The target was an ArsC family reductase from Gluconobacter.

Target sequence: MTATLTIYGIASCDTMRKARAWLADHAISVTFHDYRKDGLERSRLEDWVGRLGWEKLLNRSGTTFRRLAPEVRDNIDEERAVALMLEHPAMIRRPVLEGPDVLLVGFRPDDYAATLAGFSDPERAP

Starting nanobody, numbered sequentially along the chain like the target: QVQLVESGGGLVQAEGSLRLSCLVSGDISNVQYLGWYRQAPGKQREFVARIYSTGYLKYADSVRGRFTISKDNSKKTLYLQMGSLQPEDTAVYYCRLREGGAYWGQGTQVTVSS

The two are predicted to dock like this:
């Protein structure tokens, strides 16, 4: 079977709705994973951080991050960022679109179009 | 348009070593990843190794500990150092570049004799 796409995030987020609508409009099937509800495995988050860098994944503009002590907010490295995101999944920037050869953070239609060009092609490698 | 040209393949005895190269026509410092894939006769193309722009490395389980991926940005070249080669490693090896879209080389044959 062709590899599937999973979209990670929080169901009530506007950006999630836009991304899922775009995918539906382009006839691209996805499985939804609500990581606030069901969490996220450490190994998966570590892989994302390795591929993208923690700065692209850590949402520092939300309430959860802003409630942290100033000394924590001012001294973040990769190890600390992973720990924070595992403890507080709401700090993971959303959506994250993942497949065998797909990893996108946030929703930009141009990025989705470029990355998913030919995704329904049965010859697409994982 | 990005072009990828693999080289360094050949015939090698089991337990031997080989180094593959992939010359890229464009800048490689900011691509999403560069990687090696392989296709044995009658099988689907499979992942071997990737190096991401962050420096993060991934390997297929079948090659972990035996193969090393690296790159040289100034030479626009991706490398695969293959050690402890076995007949099961016999395949056409392909270079792949990912940057939004994806590009493939034409492949280089590696044959490992017992």

All structures and binding effects described here were computed, and none was measured.

The first step made the mutation T54I in the nanobody's CDR2, and predicted binding was greatly reduced. T54 had hydrogen-bonded to the backbone of target G50 and rested against target L52, both in a helix. The variant could not be placed on the target with confidence. Isoleucine is branched like threonine but has no hydroxyl, so the missing hydrogen bond was a likely cause. The starting design remained the parent sequence.

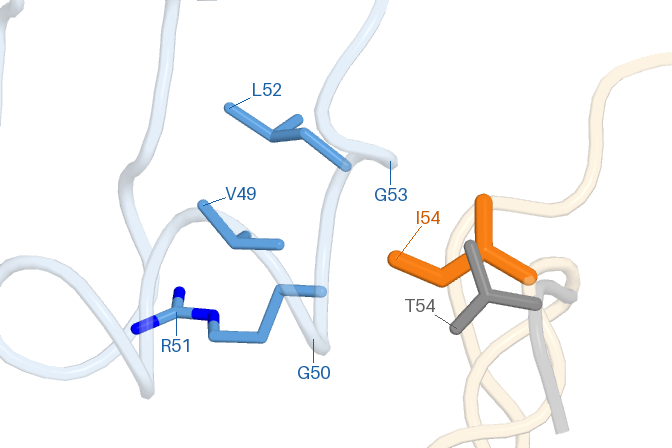
T54I near target G50 and L52, with the variant laid onto the earlier design's pose, the old side chain in gray, the new one in orange and target residues in blue. In every panel, a dashed line is a polar contact in that particular model; the discussion ignores those that don't recur across predictions.

G100L, in CDR3, improved predicted binding. The glycine had only grazed A114 and T115 on another target helix, whereas leucine lay against target D111 and A114. This added nonpolar contact apparently outweighed the loss of a hydrogen bond from nanobody R98 to the backbone of target T115. The variant became the parent sequence.

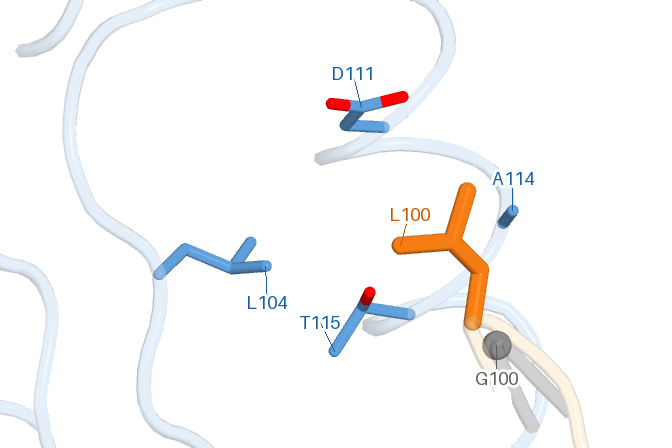
G100L beside target L104, D111, A114 and T115.

The next step paired Y52F in CDR2 with R96Q in CDR3, and predicted affinity was much lower. Phenylalanine still leaned on target R51 but could not make the tyrosine's hydrogen bond to it. Neutral glutamine gave up the salt bridge from R96 to D101, which lies in a target loop. Nanobody Y33, in CDR1, also lost its hold on that aspartate, and R98 lost its salt bridge to it. A new hydrogen bond from framework Y37 to target D101 evidently did not compensate. Either mutation could have caused the drop, and neither was kept.

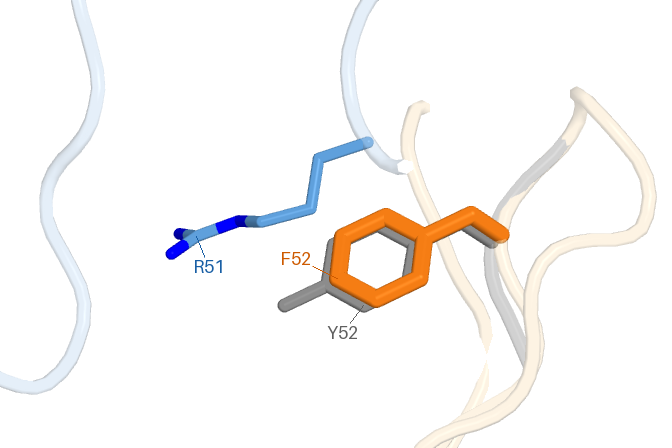
Y52F beside target R51.

Y56Q/K58L, both in CDR2, was predicted to weaken binding. Y56 had hydrogen-bonded to target D47 and spread its ring across D47, G50 and R51, while glutamine retained only the contact with G50. Leucine removed the like-charge pairing of K58 with target R51, but also its salt bridge to D47. The pose shifted, bringing nanobody T54 against target G50 and letting the L100 backbone hydrogen-bond to target T115. Releasing D47 probably cost more than these gains returned, and the parent sequence stayed as it was.

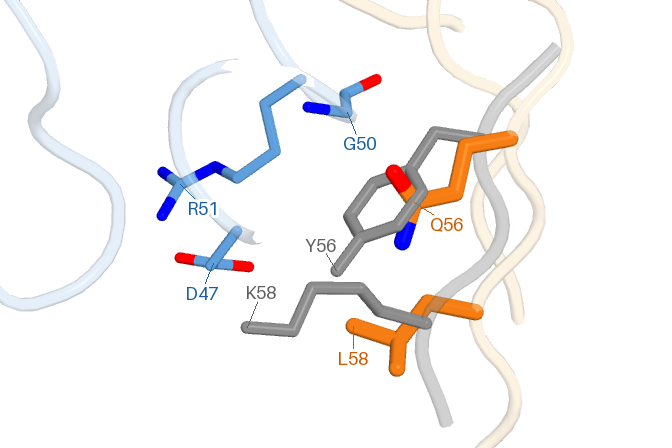
Y56Q/K58L with target D47, G50 and R51.

With L100E in CDR3, predicted binding was reduced. Glutamate still touched target A114 but lost the leucine's contact with D111, as might be expected of two negative side chains. Elsewhere, the salt bridge between nanobody R50 and target D101 disappeared. Leucine was retained.

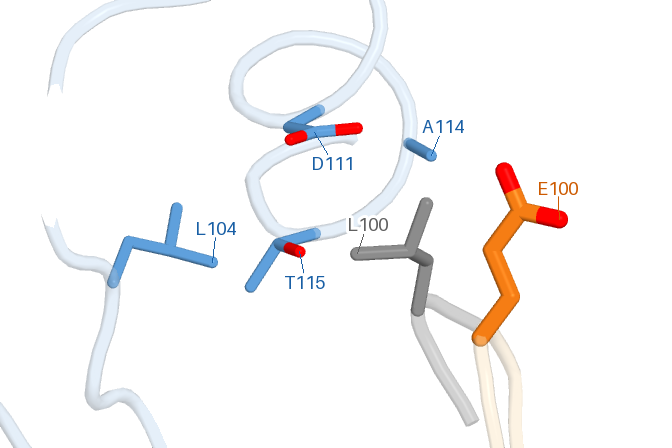
L100E among target L104, D111, A114 and T115.

The CDR2 pair T54N/Y56R was predicted to weaken binding severely and was discarded. No reliable pose emerged, so the new side chains had no contacts to interpret. The mutations replaced both the threonine that bonded to the backbone of target G50 and the ring that covered D47, G50 and R51. Asparagine can form hydrogen bonds, but with a different reach, and arginine may have been repelled by target R51. Their separate effects were unknown.

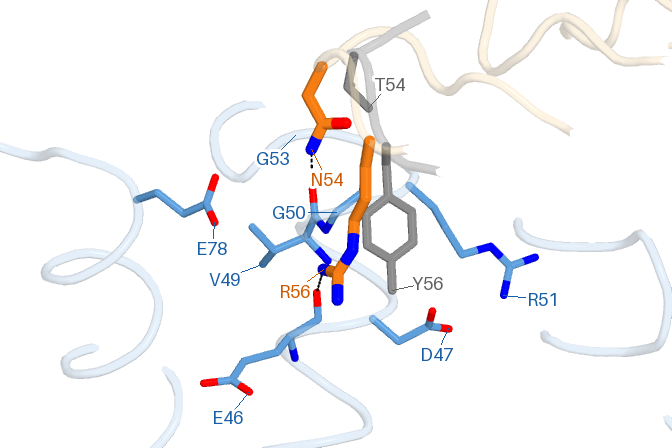
T54N/Y56R with nearby target residues, including D47, G50 and R51.

Predicted affinity was lower for R50G/Y52W, also in CDR2. Nanobody R50 had formed a salt bridge with target D101 while sitting near the like charge of target R51, and glycine made no lasting contact. Tryptophan lay against R51 without reproducing the tyrosine's hydrogen bond. As the pose moved, nanobody R96 settled against target D101 and Y33 lost its hydrogen bond there. The lost polar contacts offered a plausible explanation, though neither mutation could be singled out. The parent sequence was kept.

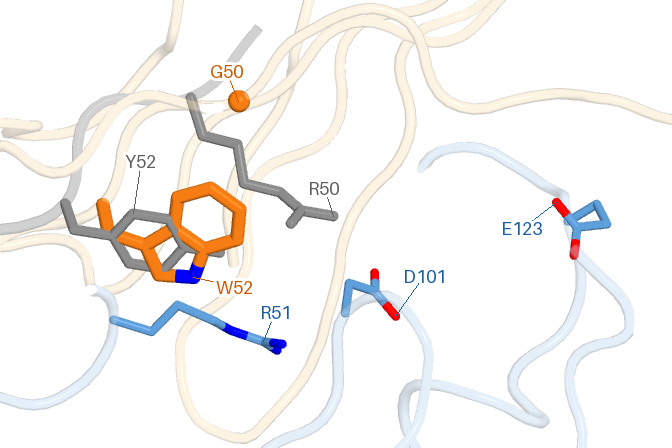
R50G/Y52W with target R51, D101 and E123.

R98Y, in CDR3, sharply reduced predicted binding. Like the arginine, tyrosine rested on target D101 and hydrogen-bonded to its backbone, but it could not form the salt bridge. Because the other contacts survived, the result suggested that a positive charge near this aspartate mattered, or that a rigid ring fitted poorly. Arginine stayed in place.

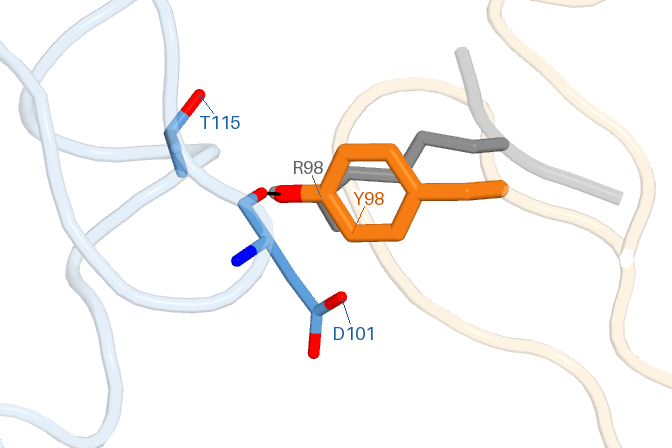
R98Y beside target D101 and T115.

The conservative CDR3 mutation R96K was predicted to strengthen binding. Lysine formed a salt bridge with target D101 just as arginine had, so the contacts did not explain the gain. Its smaller charged group may have fitted more easily among the side chains gathered around the aspartate. The parent sequence now carried R96K/G100L.

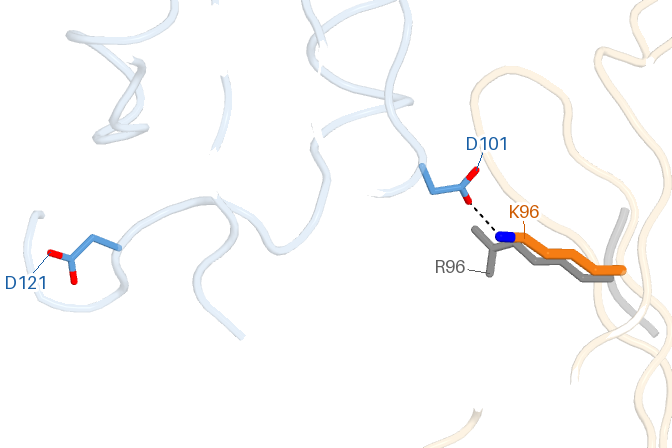
R96K with target D101 and D121.

When R98Y was tried on this new parent sequence, predicted affinity was again far lower. Tyrosine once more kept the backbone hydrogen bond and close contact with target D101 while losing the salt bridge. This time the pose also shifted, and nanobody Y33 no longer rested on the aspartate. Tyrosine thus seemed a poor match whichever basic residue occupied position 96, and it was not adopted.

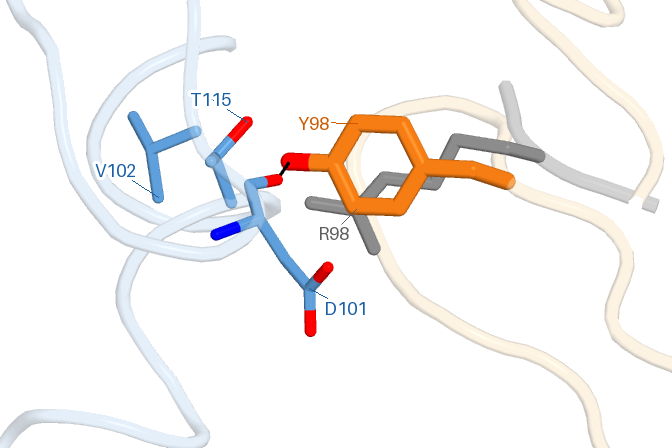
R98Y near target D101, V102 and T115.

R50K/R98K, spanning CDR2 and CDR3, gave higher predicted affinity. In a shifted pose, K50 only brushed target D101, having lost both the arginine's salt bridge and its unfavorable closeness to target R51. K98 lay against D101 without the earlier salt bridge or backbone hydrogen bond. Relief of repulsion may have helped, but the contacts did not fully explain the gain, and neither mutation was tested alone. The salt bridge at position 98 was evidently dispensable here, which suggested that tyrosine's drawback had been its shape or lack of charge. Both lysines joined the parent sequence, making it R50K/R96K/R98K/G100L.

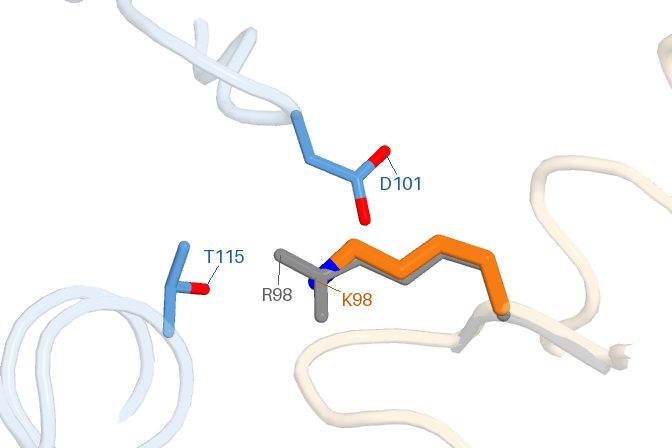
R98K beside target D101 and T115.

The following step combined Y56F in CDR2 with L100W in CDR3 and reduced predicted binding. Phenylalanine still covered target G50 and R51 but, lacking the hydroxyl, lost both the hydrogen bond and the contact with D47. Tryptophan touched target D111 and A114 as leucine had, reaching no new partner despite its size. The loss at D47 was the more visible explanation, although the larger side chain could also have contributed. Neither mutation was carried forward.

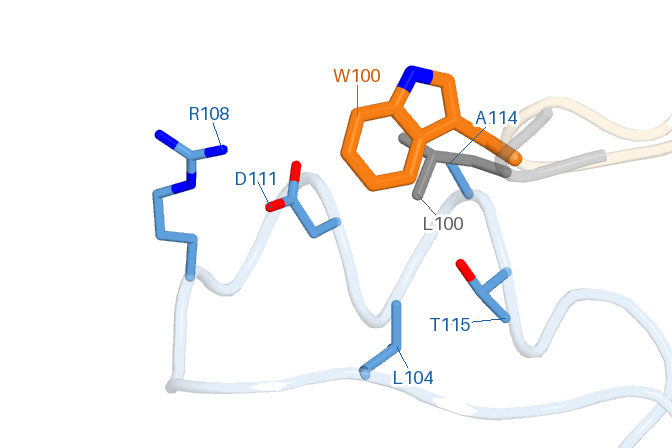
L100W among target L104, R108, D111, A114 and T115.

Predicted binding was essentially unchanged by G101S in the nanobody's CDR3. Glycine and serine alike made only glancing contact with target A114, and the added hydroxyl found no partner on the target. This position seemed to lie at the edge of the interface, and the parent sequence kept its glycine.

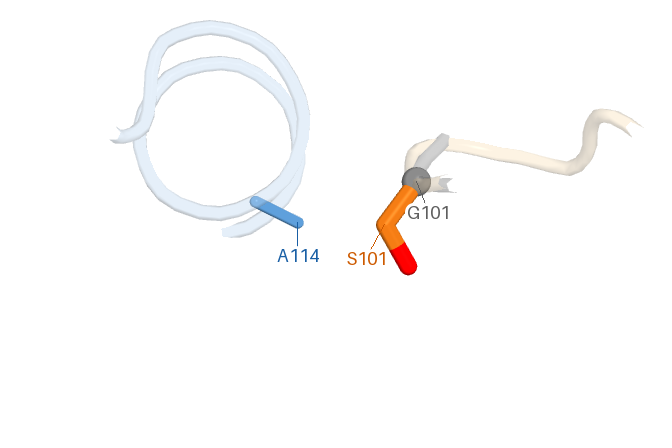
Nanobody G101S near target A114.

Y52F/Y56G, in CDR2, was predicted to weaken binding greatly. F52 stayed against target R51 without the hydrogen bond, and G56 gave up all the tyrosine's contacts with target D47, G50 and R51. Nanobody T54 gained contact with target G50, K98 hydrogen-bonded to the backbone of target D101, and the L100 backbone bonded to target T115. These additions apparently could not replace what the tyrosines together had supplied, so both tyrosines were retained.

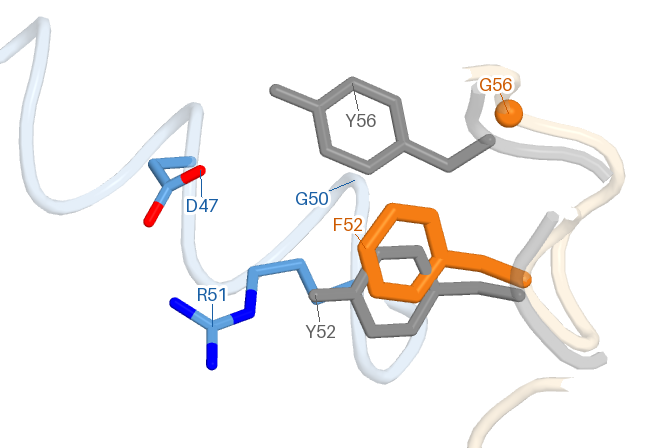
Y52F/Y56G with target D47, G50 and R51.

Repeating the CDR2 mutation T54I on the current parent sequence again left predicted affinity much lower. This time a pose was obtained, in which isoleucine pressed on target G50 but had lost the threonine's hydrogen bond to its backbone and the contact with target L52. Nanobody Y56 also let go of target D47. Threonine therefore appeared both to anchor itself and to help position the nearby tyrosine, and it was kept.

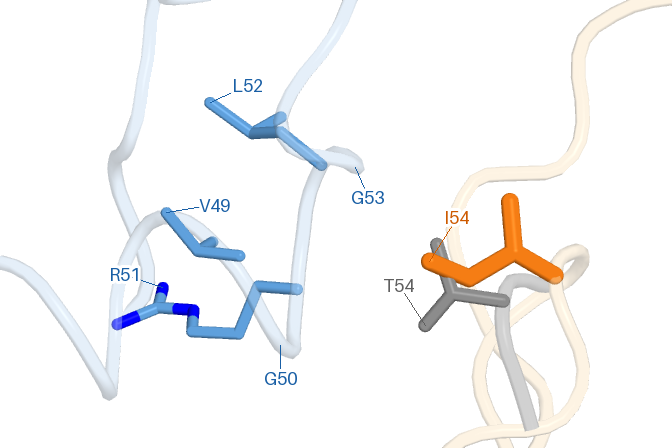
T54I beside target G50, R51 and L52.

L100E, in CDR3, was also revisited, and predicted binding was strongly reduced. As before, glutamate kept the contact with target A114 and lost that with D111, consistent with charge repulsion. The contacts did not show why the penalty was larger in this background. The parent sequence was left unaltered.

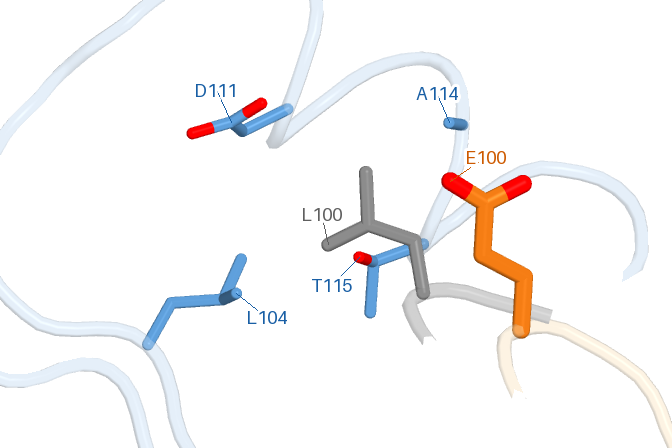
L100E with target L104, D111, A114 and T115.

The best design overall was R50K/R96K/R98K/G100L. Its predicted binding was greatly improved over the starting nanobody, and its interface was modelled with confidence.

Final sequence: QVQLVESGGGLVQAEGSLRLSCLVSGDISNVQYLGWYRQAPGKQREFVAKIYSTGYLKYADSVRGRFTISKDNSKKTLYLQMGSLQPEDTAVYYCKLKELGAYWGQGTQVTVSS

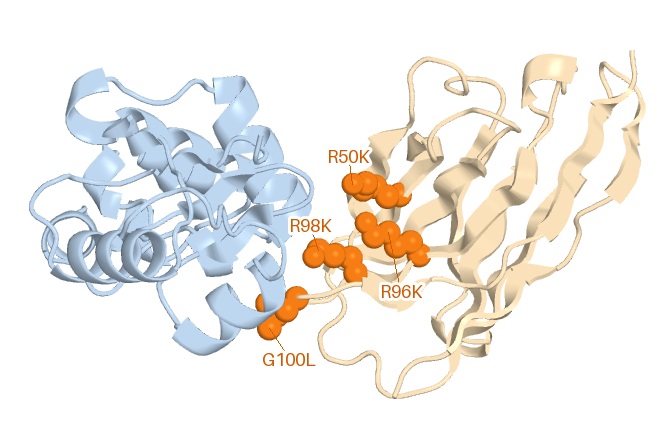
The whole final complex, with the target in pale blue, the nanobody in pale orange and the side chains that differ from the start as orange spheres.

Taken together, the predictions favored a binder that met the target helix bearing D47, G50, R51 and L52 with precisely placed polar groups from CDR2. Nanobody T54 supplied a small hydroxyl side chain for the backbone of target G50, Y52 and Y56 offered rings with hydroxyls for target R51 and D47, and K58 paired with D47. The case for threonine was the most direct, since the other residues were only ever replaced alongside a second mutation.

Around target D101, the predictions favored the hydrogen bond and ring of Y33 together with flexible, positive side chains. Lysine was preferred to arginine at nanobody position 96, where it kept the salt bridge, and jointly at positions 50 and 98, where no salt bridge was needed. Against target D111 and A114, they favored a nonpolar leucine at position 100, while nanobody position 101 accepted glycine or serine about equally. The changes to avoid, by these predictions, were isoleucine at 54, tyrosine at 98, a negative charge at 100, and combinations that stripped the CDR2 tyrosines of their hydrogen bonds.